# Mutating a nanobody against a DUF1797 family protein

The starting design is a 121-residue nanobody that sits against a DUF1797 family protein from Lactobacillales, mainly through its CDR2 and CDR3 loops. All structures here are computed, so read every binding effect as a prediction, not a measurement.

Target sequence: MVDSKLKEIINRLAKTTEAEETNRTRRFARDGEDVCAVTYDPTTGSFTFEDLKRNESYEFDNIDLAAIEVFDIL

Starting nanobody: QVQLVESGGGSVQAGGSLRLSCAASGYTVSLLGMAWFRQAPGKGDERVAVISGLSGWTNYADSVKGRFTISQDNAKNTVYLQMNSLKPEDTALYYCASRSIFRRGPGYDNWGQGTQVTVSS

Structure prediction before any mutation:
């Protein structure tokens, strides 16, 4: 069963993949501070996950994978 | 251990269609990220289609958009690539790859052996 929070994260990231979308970055906060951001690049079909606390990034070609990273950090 | 077996390749004239299958065992495709890659003679690998097992989200290389469709059948634990309006440049070894949606990091964990697609003029 898909967690409702995970489904919400997936829906927010899916919005960034729409053709008309002008802001393709979504930032996620914990306790009022941004802890990660995910940016979709339509030219590569990839999501870049940024861990803002550790200054690390990961690239995924699959929305589920990016959403799981967000879910785990929040 | 995830095992991937492709089938459905063959020879077809330009403009024709083929449907490739990638049967998975040892794990549920709904918990995998799956992709189809192709390798034409003398060229590097090209990722042509991706499907997210959990959400159903799909994406395609520009070279195949509008002609290829990736889909999944959870009951058969199988992912498909429907290839329409085939062109000679689609001639390649087609293979599928998978990764767990729970594994951190880039790349794919398992690869199939591939199925040959040959498109003649």
């Amino acid at each position: 069963m898909v967690d409702s929070k995970l489904k919400e994260i997936i829906n927010r990231l899916a919005k960034t993949t729409e053709a008309e979308e002008t802001n393709r970055t979504r930032r996620f906060a914990r306790d009022g501070e941004d802890v990660c951001a995910v940016t979709y690049d339509p030219t590569t079909g990839s999501f870049t996950f940024e861990d803002l606390k550790r200054n690390e990034s990961y690239e995924f070609d699959n929305i589920d994978l990016a959403a799981i990273e967000v879910f785990d950090i929040l | 251990q995830v095992q991937l077996v492709e089938s459905g390749g063959g020879s077809v004239q330009a403009g024709g269609s083929l449907r490739l299958s990638c049967a998975a065992s040892g794990y549920t495709v709904s918990l995998l990220g799956m992709a189809w890659f192709r390798q034409a003679p003398g060229k590097g690998d090209e990722r042509v289609a991706v499907i997210s097992g959990l959400s159903g989200w799909t994406n395609y290389a520009d070279s195949v958009k509008g002609r290829f469709t990736i889909s999944q059948d959870n009951a058969k634990n199988t992912v498909y690539l429907q290839m329409n309006s085939l062109k000679p440049e689609d001639t390649a070894l087609y293979y599928c790859a998978s990764r767990s949606i729970f594994r951190r990091g880039p790349g794919y964990d398992n690869w199939g052996q591939g199925t040959q697609v040959t498109v003649s003029s």

Numbering runs sequentially along each chain, with no antibody scheme. The nanobody's CDR2 hydrogen-bonds to the target's Asn62, Ile63 and Asp64, while its Trp57 rests against target Thr17, Tyr40, Phe47 and Ile63. Framework Arg47 forms a salt bridge with target Asp61, and CDR3 reaches target Tyr58, Asp61, Leu65 and Glu69.

Each step mutates the template, meaning the best design so far. Mutated residues always belong to the nanobody.

## Step 1: Position 52

The predicted effect of phenylalanine in place of Ser52 is a reduction in binding. This CDR2 serine hydrogen-bonds to target Asn62 and the Ile63 backbone, and lies against Asp64. Phenylalanine brings bulk without a hydroxyl, which may explain why the variant cannot be placed reliably on the target. The template stays.

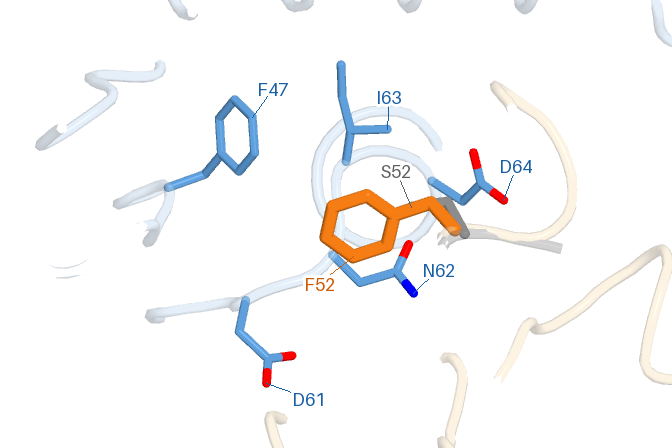
Phenylalanine in place of Ser52, overlaid on the template's pose near target Asn62, Ile63 and Asp64, with the old side chain gray, the new one orange and target residues blue. Here and below, any dashes link polar atoms that lie close in one sampled model; the text counts only contacts that most of the models share.

## Step 2: Positions 54, 99 and 106

With lysine in place of Leu54, leucine in place of Arg99 and leucine in place of Pro106, predicted recognition of the target is poorer. In the template, CDR2's Leu54 contacts target Asp64, while in CDR3 Arg99 leans on Leu65 and Pro106 grazes Glu59. The variant has no dependable pose, and no single mutation can be blamed. None is kept.

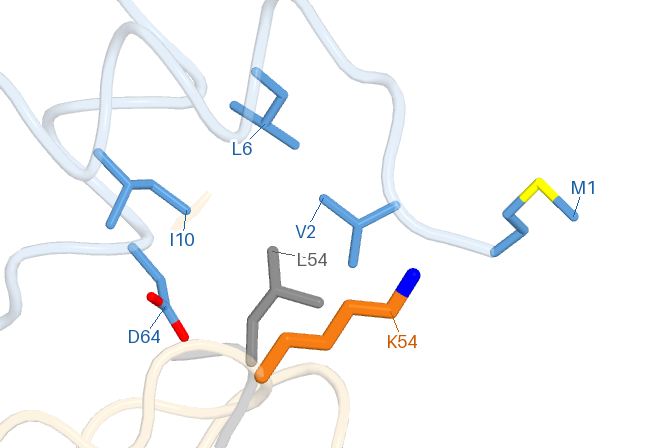
Lysine in place of Leu54, overlaid on the template's pose near target Val2, Leu6 and Asp64.

## Step 3: Position 54

With proline installed in place of Leu54, the nanobody is expected to prove an inferior binder. Leu54 hydrogen-bonds to target Asp64 through its backbone. Proline has no amide hydrogen to donate and restricts the loop, either of which could explain the uncertain pose. Leucine stays.

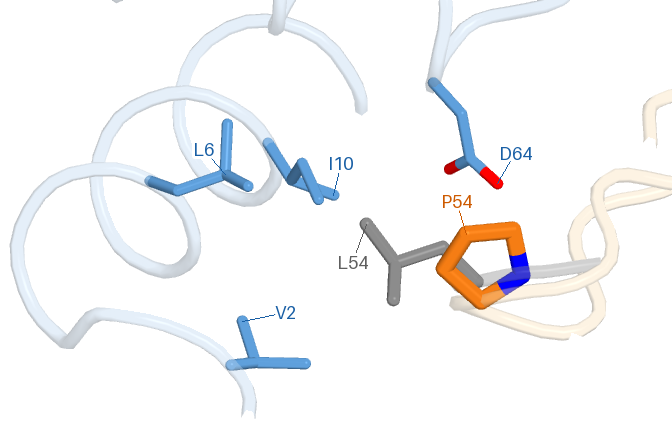
Proline in place of Leu54, overlaid on the template's pose near target Val2 and Asp64.

## Step 4: Position 55

The variant with arginine in place of Ser55 is predicted to bind less strongly than the template. This CDR2 serine touches target Ile10 and hydrogen-bonds to Asp64 through both backbone and side chain. Arginine complements aspartate in charge but is probably too large here, and no clear pose emerges. Serine stays.

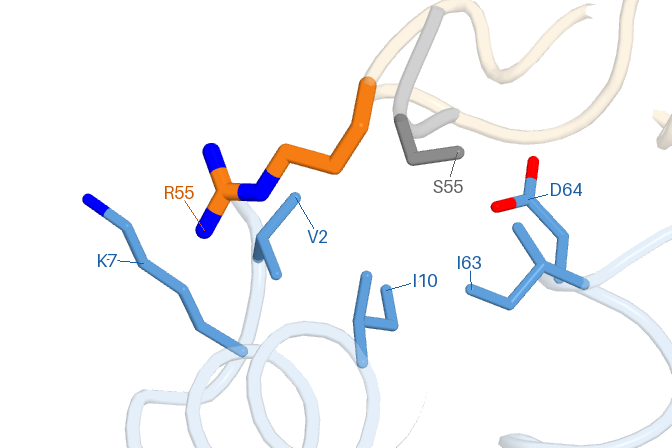
Arginine in place of Ser55, overlaid on the template's pose near target Ile10 and Asp64.

## Step 5: Positions 53, 101 and 104

Should the nanobody carry arginine in place of Gly53, valine in place of Ile101 and asparagine in place of Arg104, its predicted affinity falls. Gly53's backbone bonds to target Asp64, Ile101 meets Leu65, and Arg104 lies against Tyr58 while forming a salt bridge with Glu69. Losing that bridge or crowding CDR2 could each matter, but the variant's pose is too uncertain to tell. The template is unchanged.

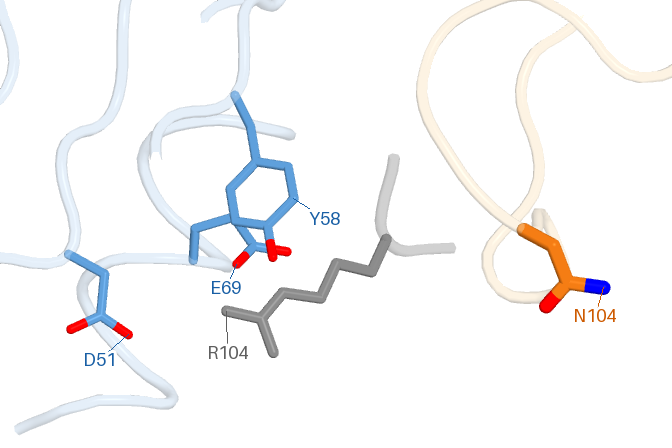
Asparagine in place of Arg104, overlaid on the template's pose near target Tyr58 and Glu69.

## Step 6: Positions 99, 100 and 106

The nanobody bearing lysine in place of Arg99, glycine in place of Ser100 and leucine in place of Pro106 is predicted to engage the target more tightly than the template does. Lys99 keeps the contact with target Leu65 and adds a salt bridge to Asp61. Position 100 only brushes Leu65, before and after. Where proline grazed Glu59, Leu106 lies across Glu59, Phe60 and Asp61.

Nearby, the nanobody's Arg104 gains contact with target Phe60, and its Gly105 forms a backbone-to-backbone hydrogen bond with Glu59. CDR3 seems better seated along this strand, though no mutation can take sole credit. This variant becomes the template.

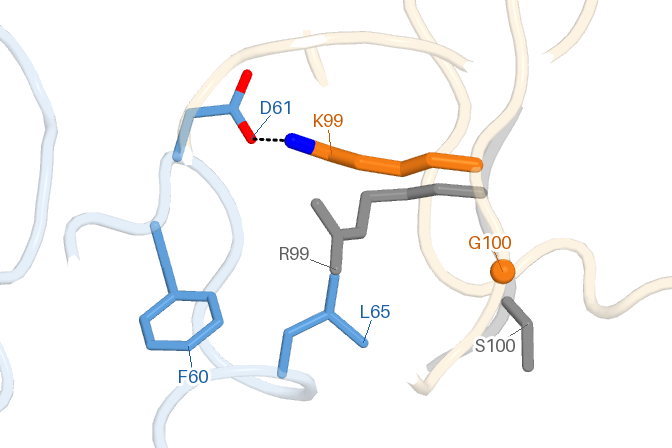
Lysine in place of Arg99 and glycine in place of Ser100, near target Phe60, Asp61 and Leu65.

## Step 7: Position 32

The computed effect of alanine in place of Leu32 is a large reduction in binding, with the pose left in doubt. This CDR1 residue bonds to target Asn62 through its backbone, which alanine could also do. Perhaps leucine's side chain helps hold that backbone in position. Leucine stays.

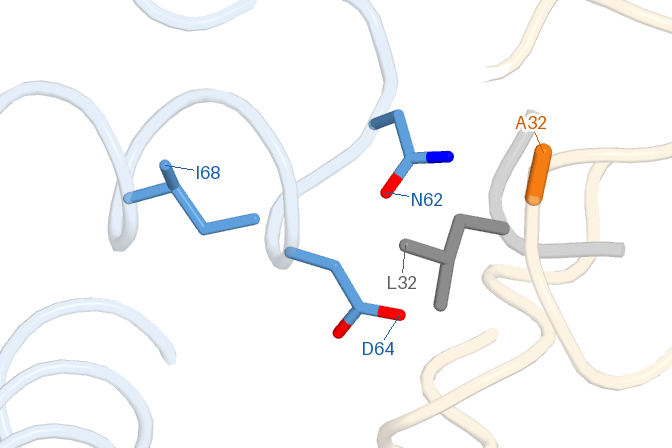
Alanine in place of Leu32, near target Asn62, Asp64 and Ile68.

## Step 8: Position 33

With arginine in place of Gly33, modelled recognition is much poorer. This CDR1 glycine only just reaches target Asn62, but light contact need not mean spare room. Arginine probably crowds the interface, and the variant finds no convincing placement. Glycine stays.

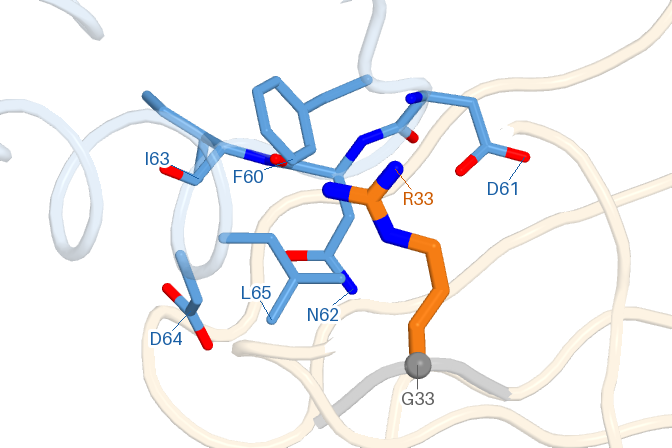
Arginine in place of Gly33, overlaid on the template's pose near target Asp61, Asn62 and Ile63.

## Step 9: Position 108

With asparagine installed in place of Tyr108, the nanobody is predicted to be a far inferior binder. This CDR3 tyrosine rests against target Asp61 and hydrogen-bonds to it. Asparagine can also donate hydrogen bonds but likely lacks the reach, and its variant has no reliable pose. Tyrosine stays.

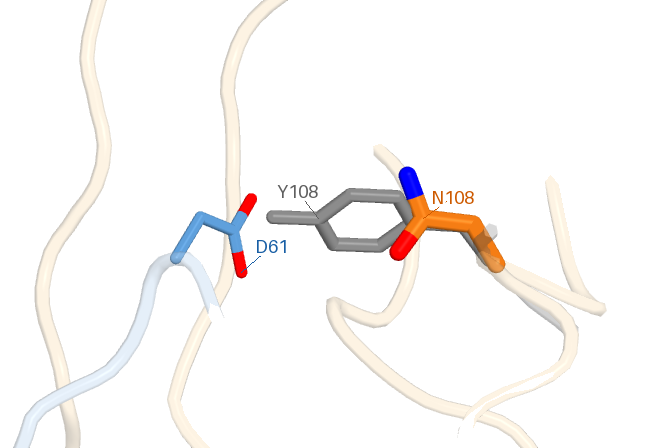
Asparagine in place of Tyr108, overlaid on the template's pose near target Asp61.

## Step 10: Position 52

The variant with tyrosine in place of Ser52 is expected to bind far less strongly than the template, and its placement is uncertain. Tyrosine has a hydroxyl, but at the far end of a ring, where it presumably cannot reproduce serine's bonds to target Asn62 and Ile63. The template stands.

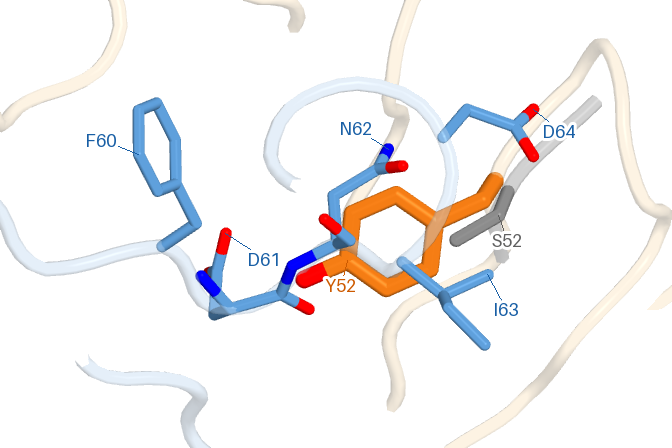
Tyrosine in place of Ser52, overlaid on the template's pose near target Asn62, Ile63 and Asp64.

## Step 11: Position 32

Should the nanobody carry tyrosine in place of Leu32, its predicted affinity falls sharply. No trustworthy pose remains to show the backbone bond to target Asn62. Since both a smaller and a larger residue fare badly, leucine's size and shape appear to matter, and it is retained.

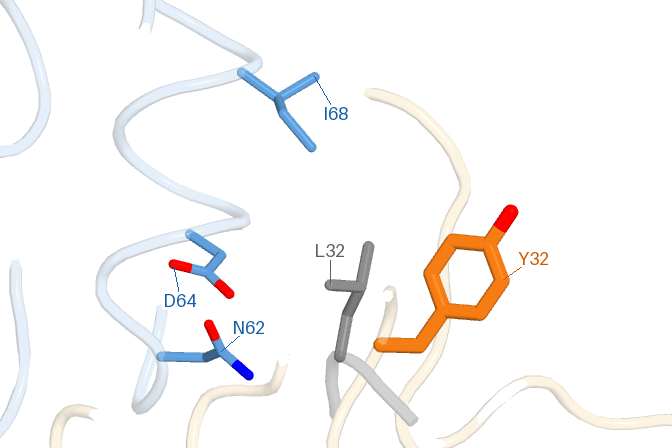
Tyrosine in place of Leu32, overlaid on the template's pose near target Asn62, Asp64 and Ile68.

## Step 12: Position 108

The nanobody bearing aspartate in place of Tyr108 is predicted to engage the target far less tightly, without settling into a clear pose. Like asparagine, aspartate probably falls short of tyrosine's contact with target Asp61, and its negative charge may also repel that residue. Tyrosine stays.

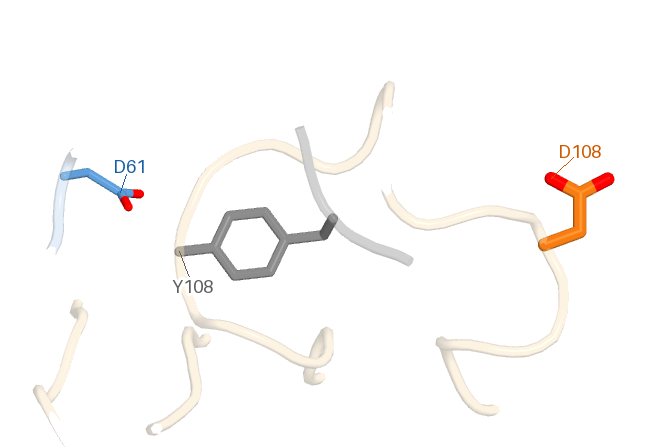
Aspartate in place of Tyr108, overlaid on the template's pose near target Asp61.

## Step 13: Position 53

The predicted effect of serine in place of Gly53 is an improvement in binding. In the current template, glycine only skims target Asp64, and Ser53 restores the backbone hydrogen bond present at the start. The nanobody's Leu32 also gains contact with target Leu65, and its Ile101 with Ile68. Serine is less flexible than glycine and may steady CDR2. It joins the template.

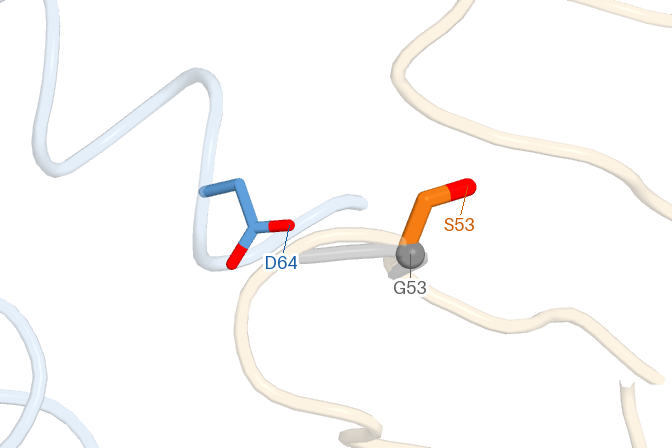
Serine in place of Gly53, beside target Asp64.

## Step 14: Position 100

With serine in place of Gly100, modelled recognition is better. Both residues merely brush target Leu65, so the contacts do not explain the gain. This reversal does suggest that glycine was not what helped in step 6. Serine is carried forward.

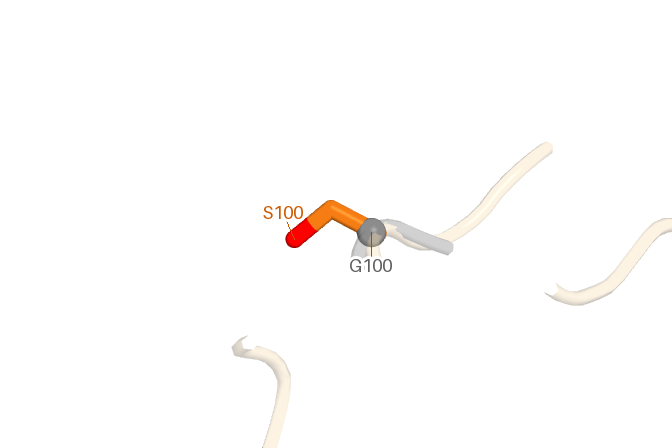
Serine in place of Gly100, with no target residue close enough to be drawn.

## Step 15: Position 52

With valine installed in place of Ser52, the nanobody is expected to prove a far inferior binder, with no dependable pose. Valine is much smaller than the rings tried earlier, but it is branched and its side chain cannot hydrogen-bond to target Asn62 or Ile63. The site apparently needs both small size and a hydroxyl, so serine stays.

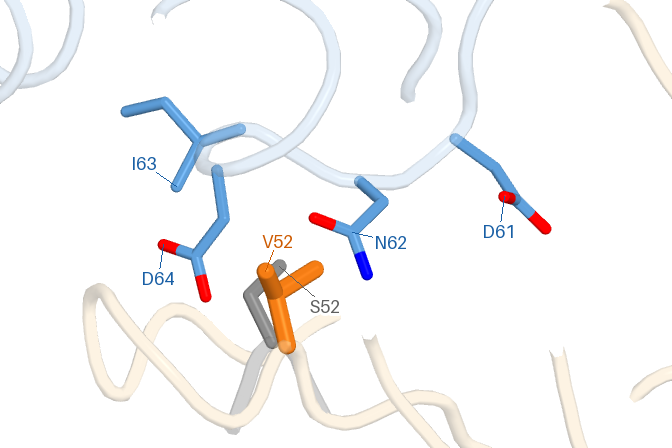
Valine in place of Ser52, overlaid on the template's pose near target Asn62, Ile63 and Asp64.

## Step 16: Position 106

The variant with methionine in place of Leu106 is predicted to bind about as strongly as the template. Methionine covers the same target residues, Glu59, Phe60 and Asp61, and also reaches Ser46 without evident benefit. Either hydrophobic side chain seems to suit this surface. The template keeps leucine.

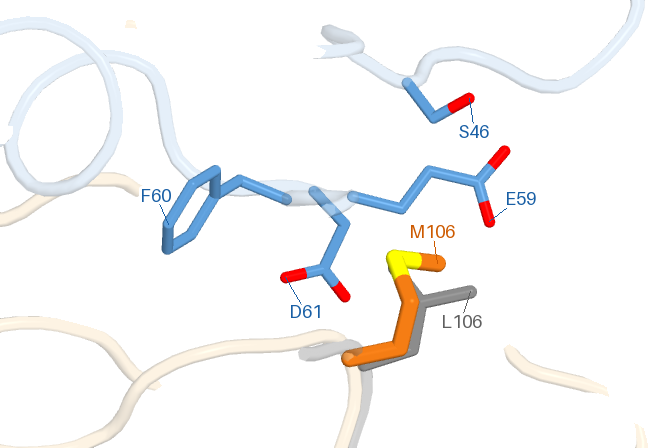
Methionine in place of Leu106, near target Ser46, Glu59, Phe60 and Asp61.

## Step 17: Positions 100, 105 and 108

Should the nanobody carry aspartate in place of Ser100, serine in place of Gly105 and proline in place of Tyr108, its computed affinity falls steeply. Ser100 hardly meets the target, but Gly105 bonds to the Glu59 backbone and Tyr108 to Asp61. Proline cannot supply tyrosine's hydrogen bond, though any of the three mutations could contribute to the unresolved pose. None is kept.

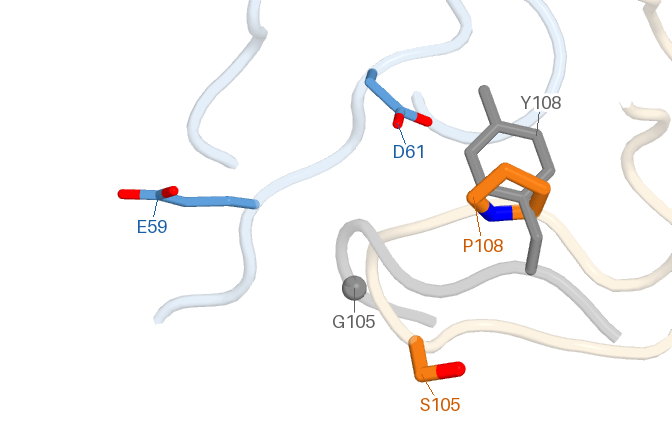
Serine in place of Gly105 and proline in place of Tyr108, near target Glu59 and Asp61.

## Step 18: Position 55

The nanobody bearing threonine in place of Ser55 is predicted to engage the target far less tightly. Yet threonine keeps the hydrogen bonds to target Asp64 and the contact with Ile10, and even adds Ile63. These contacts do not account for the loss, although the extra methyl group may strain a tight site. Serine stays.

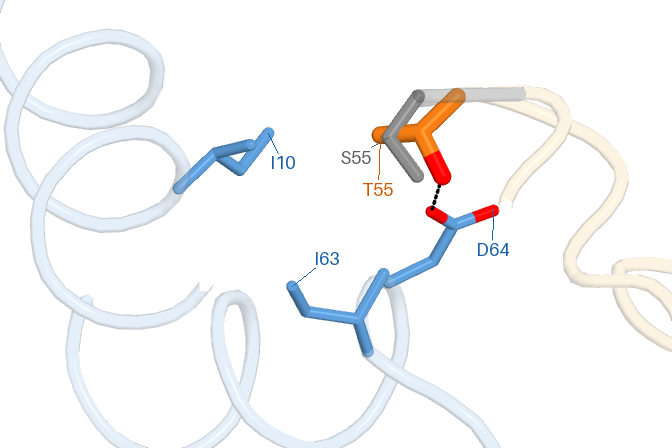
Threonine in place of Ser55, near target Ile10, Ile63 and Asp64.

## Step 19: Position 105

The predicted effect of glutamate in place of Gly105 is a large reduction in binding. The backbone bond to target Glu59 disappears, leaving only a glancing contact with Asp61. The nanobody's Arg104 also loses its hydrogen bond and packing with target Tyr58, and its Leu32 loses contact with Asp64. Adding a side chain, especially an acidic one beside an acidic surface, plausibly displaces CDR3. Glycine stays.

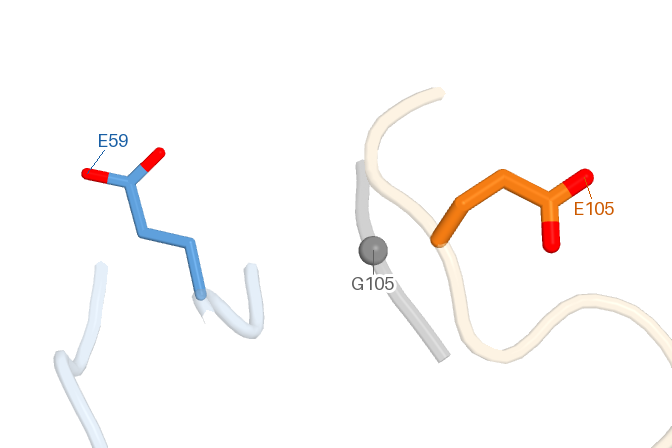
Glutamate in place of Gly105, near target Glu59.

## What this target wants from a binder

The best design is the template from step 14, with serine in place of Gly53, lysine in place of Arg99 and leucine in place of Pro106. It is predicted to bind far better than the starting design, and its interface is modelled with confidence.

Final nanobody: QVQLVESGGGSVQAGGSLRLSCAASGYTVSLLGMAWFRQAPGKGDERVAVISSLSGWTNYADSVKGRFTISQDNAKNTVYLQMNSLKPEDTALYYCASKSIFRRGLGYDNWGQGTQVTVSS

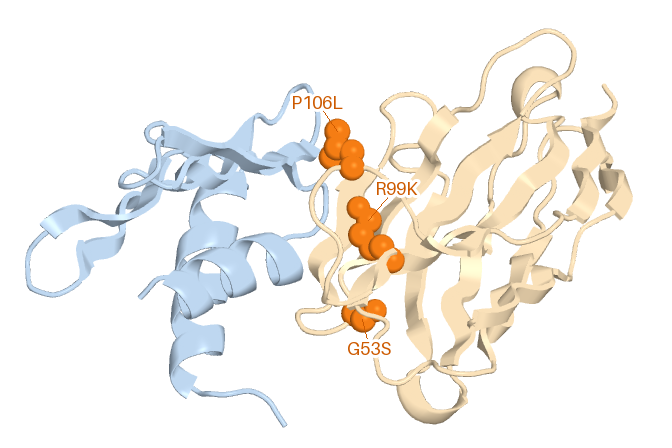
The whole final complex, with the target pale blue, the nanobody pale orange and the side chains that differ from the start as orange spheres.

The predictions favor a close fit to the target stretch from Tyr58 to Glu69. In CDR2, they favor serines at 52, 53 and 55 and leucine at 54, which together hydrogen-bond to target Asn62, Ile63 and Asp64. In CDR1, they favor Leu32, against target Asp64 and Leu65, followed by glycine at 33.

Target Asp61 takes salt bridges from the nanobody's Arg47 and Lys99 and a hydrogen bond from the long side chain of Tyr108, while target Glu69 pairs with Arg104. Along the target strand, the predictions favor glycine at 105 to bond with the Glu59 backbone, and leucine or methionine at 106. Serine is preferred to glycine at 100. The nanobody's Trp57 and Ile101 provide hydrophobic contact, though neither these nor Arg47, Lys99 or Arg104 are tested singly.

The predictions argue against enlarging positions 33, 52 or 55, swapping Leu32 for alanine or tyrosine, putting proline at 54, shortening Tyr108, and placing acidic side chains at 105 or 108, next to the target's own Glu59 and Asp61.